# Varying a minibinder against a Christensenella cofactor biosynthesis protein

The starting design is a 69-residue minibinder that lays its β-sheet across the histidine- and glycine-rich loops of its target, a dinitrogenase iron-molybdenum cofactor biosynthesis domain-containing protein from Christensenella. All structures and effects on binding here are computed rather than measured.

Target sequence: MKIAVASEEKNVSGHFGHCSNFNIFTTEGKSITSSENVVSPGHDHNLIEFLADRGVNVIISGGMGAGAREKFDAKGIEIVTGAQGVAKDAAQAFLDGSLVSDDSVCCRHEHAHECHEK

Starting binder: SIEPRTDQDGDLWARNERTGIEHVAYYIRGRWIIQAYRKNARLVVPSEYRKTRAEALRVLRRFIREHEN

A model of the two together, with the target as the first chain:
């Protein structure tokens, strides 16, 4: 599987659409087997199509608005937000199931997630 | 002062080139989320939430002024 992390160099970007690059990790099970760094074509390009064309299955970032989320959902790409720190560590935390979202709000009850702190 | 811009996904964004702080406001599930962060997505203040774009923009501009130096 391929996990893309919206990044500033090797660190997670706080917002998907304005990152400078993507760190793309190829994984087998819970192991990262390779990585590449890809310069973002910029916020005025279709970043969702760009990542989908590269075979990305999961996108990780700090934040992502509803517009981009709808486009990733339409492509069947899993979205993870609230990440911070080193991009590789965020990808590994996702694989391990330990990634914590900090953009969770009580108003997100339409997902199976509760309003209470996890 | 830095003036935030609306991008093609409807998000408000600005970057302070002196400090490296990025400012964002984006809409999700009926509310605008307003954030300011440094590299590695570390927030410099707690996120705020507003119901309208105008209110979110006001908070965003306040964050920009507060972190200009």
């Amino acid at each position: 599987m391929k996990i893309a992390v919206a990044s500033e160099e090797k660190n997670v970007s706080g917002h998907f659409g304005h990152c400078s690059n993507f760190n793309i990790f190829t994984t087998e099970g819970k192991s990262i087997t390779s990585s590449e760094n890809v310069v973002s074509p910029g916020h005025d390009h279709n970043l969702i199509e760009f990542l989908a064309d590269r075979g990305v299955n999961v996108i990780i970032s700090g934040g992502m608005g509803a517009g981009a989320r709808e486009k990733f959902d339409a492509k069947g790409i899993e979205i993870v937000t609230g990440a911070q720190g080193v991009a590789k560590d965020a990808a590994q935390a996702f694989l391990d199931g330990s990634l914590v979202s900090d953009d969770s709000v009580c108003c997100r009850h339409e997902h199976a997630h509760e309003c209470h702190e996890k | 002062s830095i003036e935030p811009r609306t991008d093609q996904d409807g998000d408000l964004w600005a970057r302070n080139e002196r400090t490296g702080i990025e400012h964002v406001a984006y809409y999700i599930r009926g509310r605008w989320i307003i954030q300011a962060y440094r590299k590695n997505a570390r927030l410099v203040v707690p996120s705020e939430y507003r119901k309208t774009r105008a209110e979110a923009l006001r908070v965003l501009r306040r964050f920009i002024r507060e972190h200009e130096n």

The binder's Asp7 and Trp13 meet target His18, while its Asp11, Val24 and Tyr37 gather around target His15. Binder residues Tyr26 to Arg29 run alongside the target stretch from Met64 to Arg69, and binder Asp9 forms a salt bridge with target Lys71.

## I28D

The I28D mutant's predicted affinity rises far above that of the starting design. On the binder's third strand, Ile28 rests against target Arg69, whereas Asp28 forms a salt bridge with it. Pairing the charges plausibly drives the gain, though the pose also shifts and brings binder Trp13 against target His43. This mutant becomes the current lead.

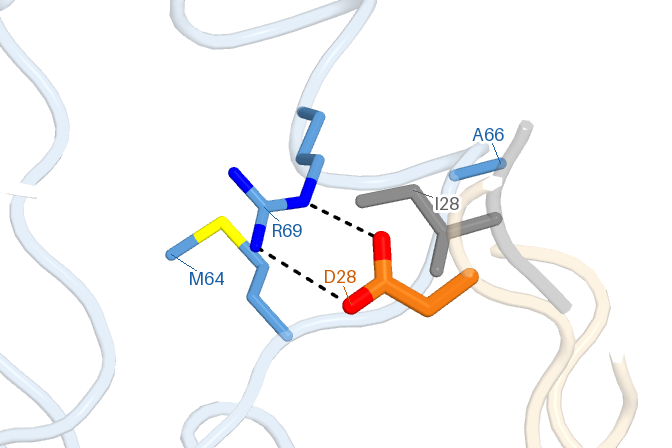
I28D, with the old side chain in gray, the new one in orange, and target Met64, Ala66 and Arg69 in blue. These views use one predicted model apiece and draw its polar contacts as dashes; some don't hold up in repeat predictions, and the text doesn't count them.

## A41Y

According to the prediction, A41Y makes the binder worse at holding the target. In the current lead, this loop alanine touches target Glu8, and tyrosine finds no further partner. Binder Tyr37 also loses a hydrogen bond to the target Gly14 backbone, so the added bulk may disturb its neighbours.

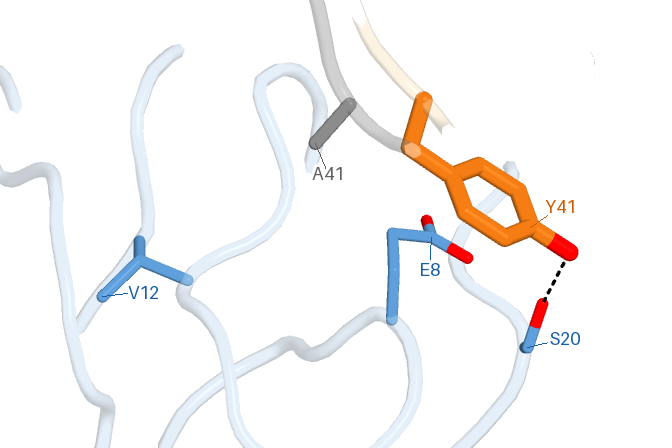
A41Y beside target Glu8, Val12 and Ser20.

## Y26L

Consider Y26L, which is expected to weaken binding. Binder Tyr26, on the third strand, covers target His15, Gly63, Met64 and Gly65. Leucine keeps the rest of that patch but misses the histidine, and the pose shifts. Glycines leave the backbone exposed, which probably suits a broad, flat ring.

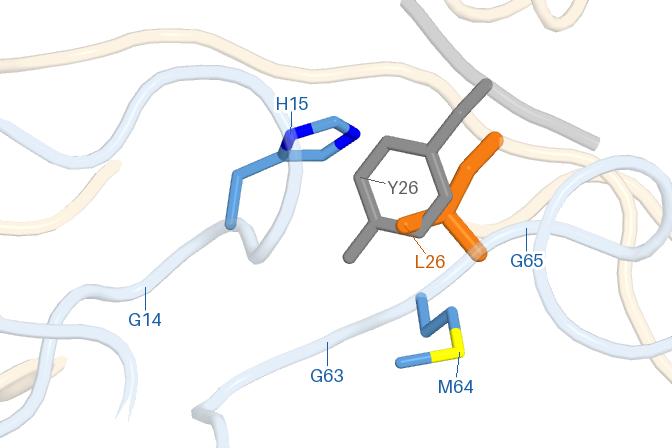
Y26L with target His15 and Gly63 to Gly65.

## Y26T

The Y26T mutant's computed affinity sinks far below the current lead's. The binder cannot be placed reliably, so its new contacts are unknown. Threonine is presumably too short to cover the surface that tyrosine spans.

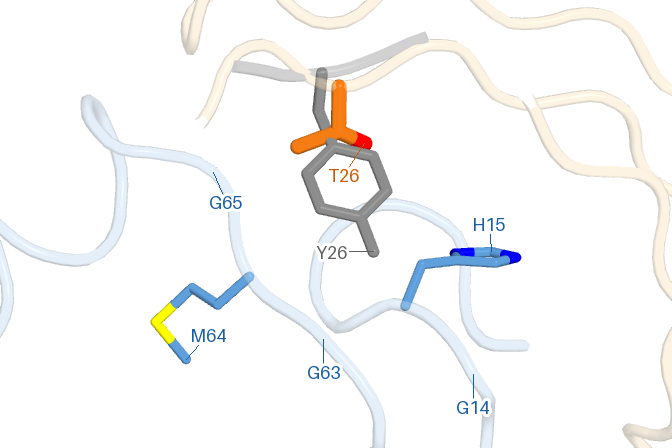
Y26T with target Gly14, His15 and Met64.

## R29E

The prediction is that R29E loosens the binder's hold. This loop arginine sits near the like charge of target Arg69, but it also forms a salt bridge with target Asp102 and touches target Val105. Glutamate makes no lasting contact, perhaps because reversing the charge puts it at odds with the nearby target aspartates.

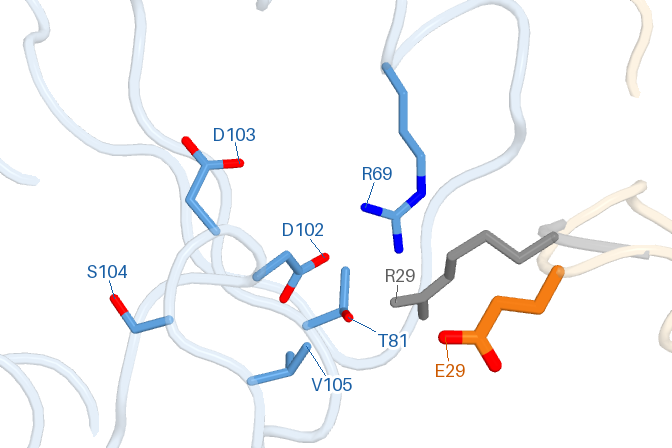
R29E among target Arg69, Asp102, Asp103 and Val105.

## R29Q

Take R29Q, which is predicted to weaken binding greatly. Glutamine hydrogen-bonds to target Asp103, but the salt bridge is gone and the pose shifts. Both replacements suggest that arginine is useful here, although the contacts do not explain why the neutral one suffers more.

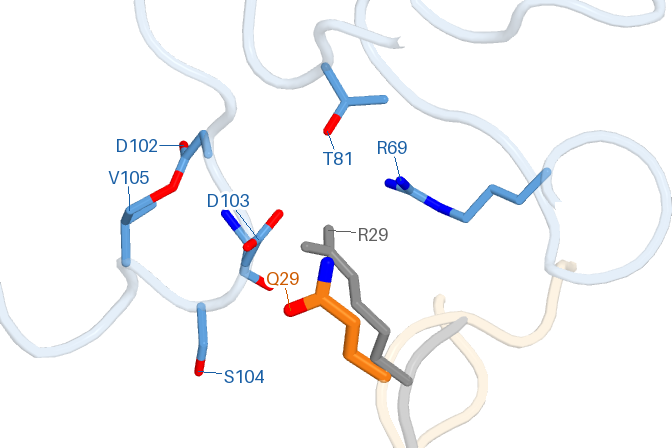
R29Q with target Arg69 and Asp102 to Val105.

## W13D

The W13D mutant's modelled affinity falls below the current lead's. On the binder's second strand, Trp13 lies against target His18 and His43. Aspartate still touches the former and hydrogen-bonds to it, but loses the latter. The new bond apparently cannot replace the reach of the indole ring.

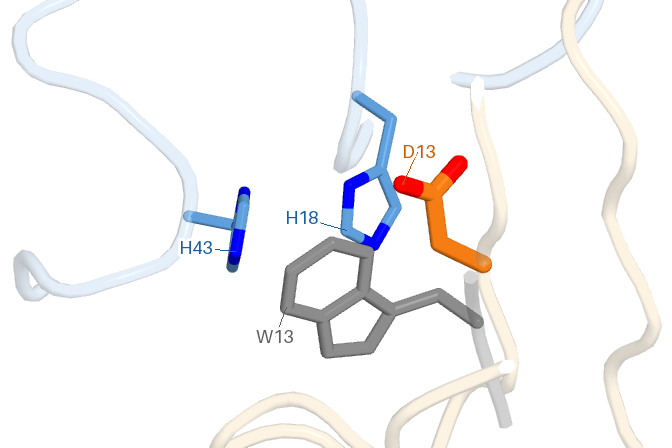
W13D beside target His18 and His43.

## Y26V

By the prediction, Y26V leaves the binder much worse at holding the target. Valine only grazes target Gly65, and the pose shifts. As with threonine, a short, branched side chain seems unable to fill tyrosine's place, and being hydrophobic does not rescue it.

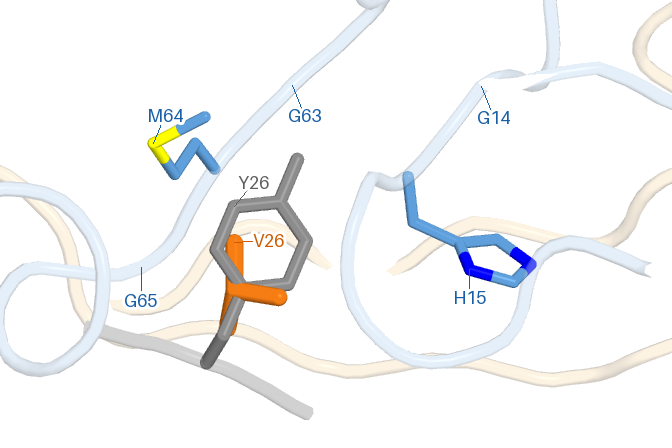
Y26V with target His15, Gly63, Met64 and Gly65.

## Q8P

Consider Q8P, which is expected to leave binding about the same. The binder's loop residue Gln8 hydrogen-bonds to the backbone of target His43 and His45 and, through its own backbone, to target Lys71. Proline instead leans on target Asp44, so those bonds may be worth little or be offset by a stiffer loop. The current lead keeps glutamine.

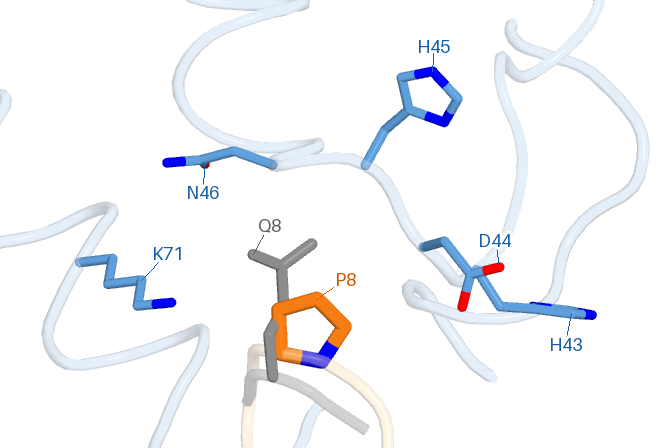
Q8P with target His43 to Asn46 and Lys71.

## D7Y

The D7Y mutant's predicted affinity drops below the current lead's. Asp7, on the binder's first strand, hydrogen-bonds to target His18. Tyrosine trades that bond for packing against target His18 and His43, and the pose moves. A small polar partner appears to fit better here.

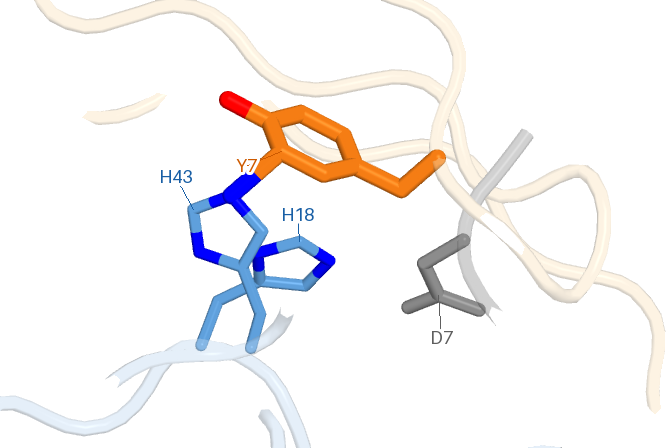
D7Y next to target His18 and His43.

## V24I

According to the prediction, V24I makes the binder neither noticeably better nor worse at holding the target. Either side chain at this third-strand position touches target His15 and His18, so the extra carbon seems to add little. Valine stays.

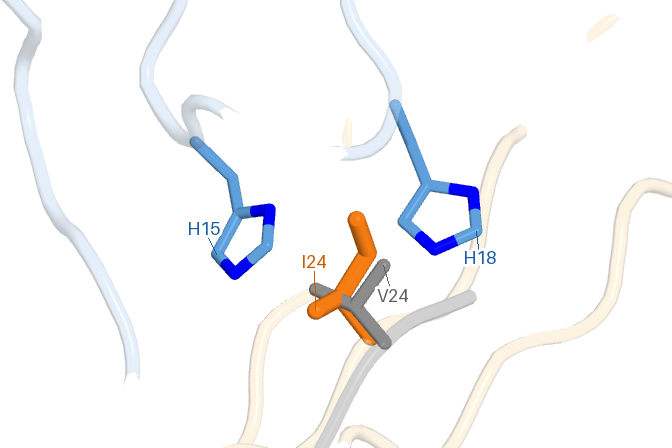
V24I with target His15 and His18.

## D28Y

Take D28Y, which sharply worsens computed binding. Tyrosine lies against target Ala66, Arg69 and Asp103, but the salt bridge to that arginine disappears and the pose shifts. Together with the original isoleucine, this suggests that charge matters more than bulk at binder position 28.

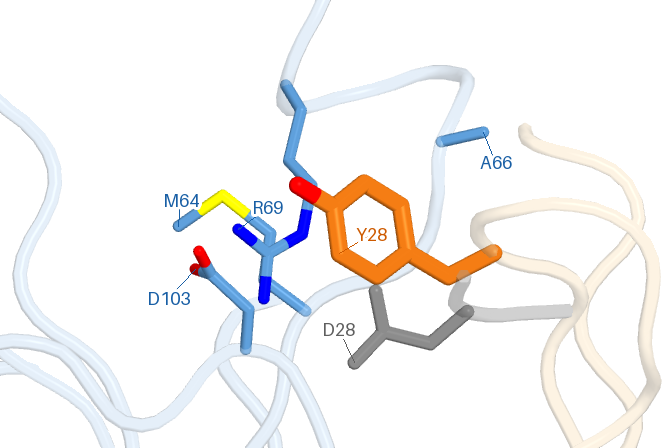
D28Y among target Ala66, Arg69 and Asp103.

## E22L

The E22L mutant's predicted affinity climbs above the current lead's. On the third strand, leucine gives up glutamate's hydrogen bond to target His18 but stays nestled against it, and binder Arg15 gains a hydrogen bond to that histidine's backbone. Leucine may also be easier to withdraw from water than a charged group. The current lead is now E22L/I28D.

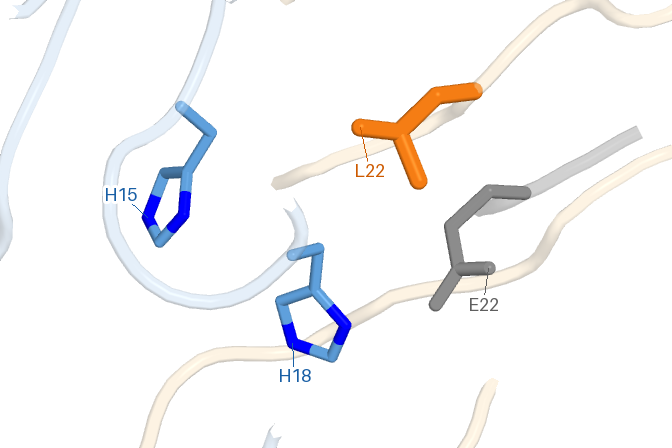
E22L beside target His15 and His18.

## Q8H

The prediction has Q8H weakening the binder's grip. In this lead, binder Gln8 only brushes the target loop from His43 to Asn46. Histidine hydrogen-bonds to the target His43 backbone and touches target Asp44, so the contacts do not account for the decline.

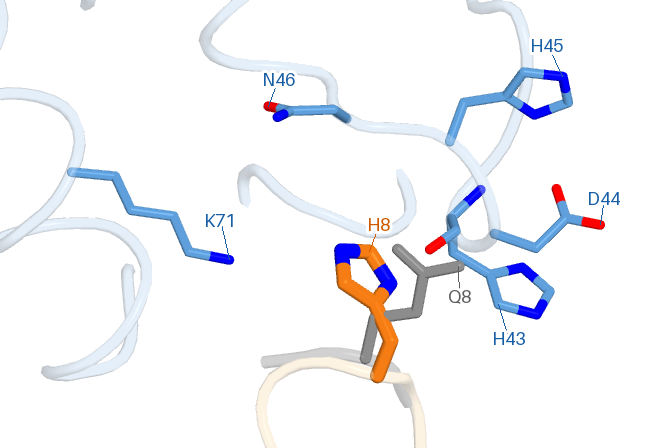
Q8H with target His43, Asp44, His45 and Asn46.

## V24E

Consider V24E, which is expected to worsen binding. Glutamate keeps valine's contact with target His15 and adds a hydrogen bond to it, while binder Tyr37 loses its bond to target Gly14. Partly burying a charge may cost more than the new bond returns.

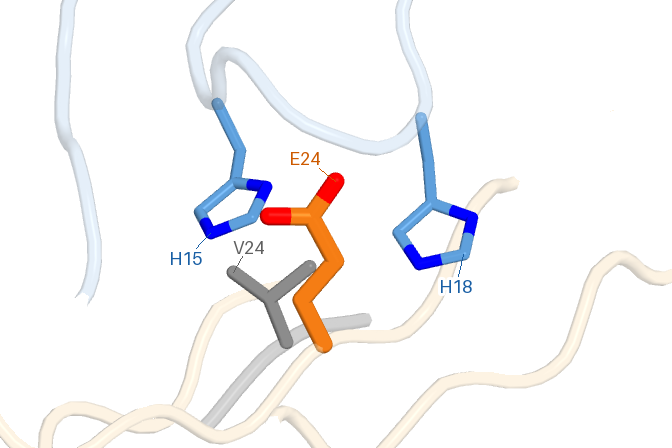
V24E next to target His15 and His18.

## D7A

The D7A mutant's modelled affinity lies far below the current lead's. Alanine scarcely reaches target His18 and loses the hydrogen bond to it, and the salt bridge from binder Asp9 to target Lys71 goes too. The aspartate may therefore help position the adjoining binder loop.

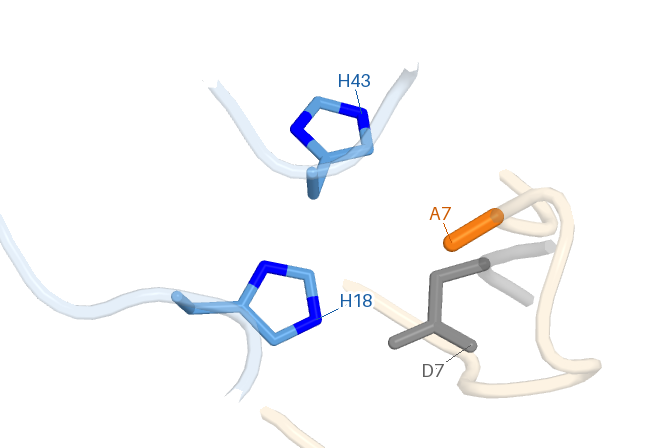
D7A with target His18 and His43.

## D9P

According to the prediction, D9P greatly weakens the binder's hold. The loop loses its salt bridge to target Lys71, and proline finds no stable partner. The pose also shifts, and binder Asp7 loses its bond to target His18, again suggesting that these aspartates support each other.

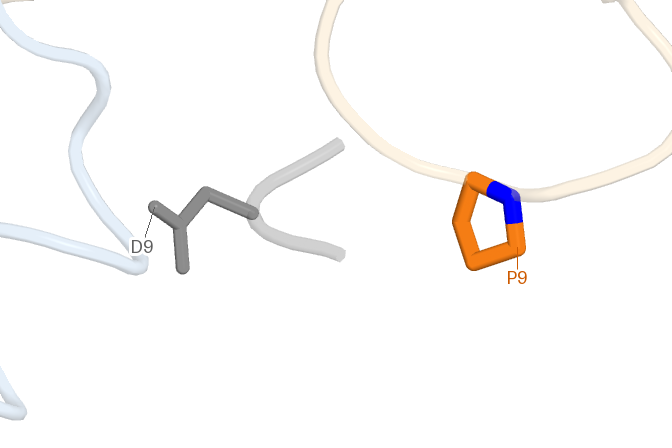
D9P, with the old binder laid onto the new pose.

## Y37F

Take Y37F, which is predicted to improve binding greatly. On the fourth strand, removing the hydroxyl ends a hydrogen bond to the target Gly14 backbone, while the ring stays against that glycine. Elsewhere, binder Arg29 gains a hydrogen bond to the target Asp102 backbone, and binder Arg31 meets target Ser104. The less polar ring may let the sheet settle better, though the local contacts alone do not explain so large a gain. The current lead becomes E22L/I28D/Y37F.

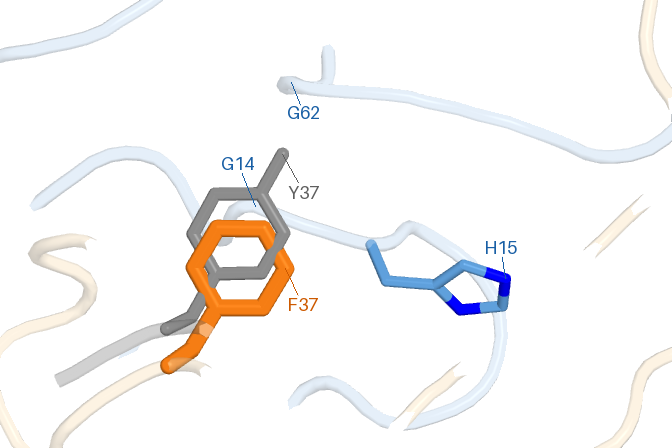
Y37F beside target Gly14, His15 and Gly62.

## Q8W

The Q8W mutant's computed affinity falls short of the current lead's. Binder Gln8 here hydrogen-bonds to the target backbone from His43 to His45. Tryptophan bonds to target His43 through its own backbone and lies along target Asp44 to Asn46. As with histidine, an aromatic side chain seems poorly suited to this loop position.

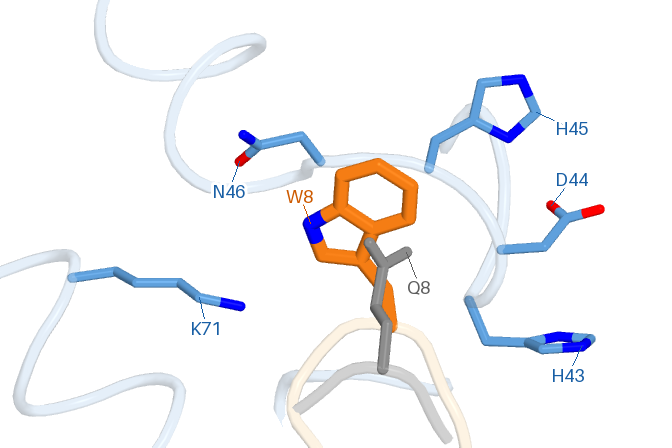
Q8W with target His43 to Asn46 and Lys71.

## What this target wants from a binder

The best design in the series is E22L/I28D/Y37F, which has a confidently modelled interface and is predicted to bind far better than the start.

Final binder: SIEPRTDQDGDLWARNERTGILHVAYYDRGRWIIQAFRKNARLVVPSEYRKTRAEALRVLRRFIREHEN

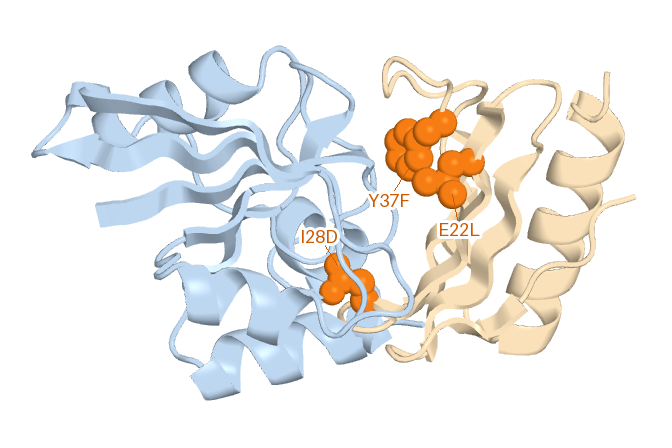
The whole final complex, with the target in pale blue, the binder in pale orange and the side chains changed by E22L/I28D/Y37F as orange spheres.

The predictions favor matched charges: binder Asp28 opposite target Arg69, binder Asp9 opposite target Lys71, and binder Arg29 reaching target Asp102. Around target His18, they favor a binder that offers a hydrogen bond from Asp7, a broad ring at Trp13 and a nonpolar side chain at Leu22. Near target His15 and the neighbouring glycines, they favor valine or isoleucine at binder position 24, tyrosine at 26 and phenylalanine at 37. Binder Asp11 also hydrogen-bonds to that histidine, but no mutant tests it.

On the binder, the predictions argue against shrinking the rings at 13 and 26, replacing the charged residues at 7, 9, 28 and 29, placing an acid at 24, or adding aromatic bulk at 8 and 41. An extra hydrogen bond is a poor guide by itself, since W13D and V24E gain one while losing predicted affinity, and E22L and Y37F do the reverse at the mutated position.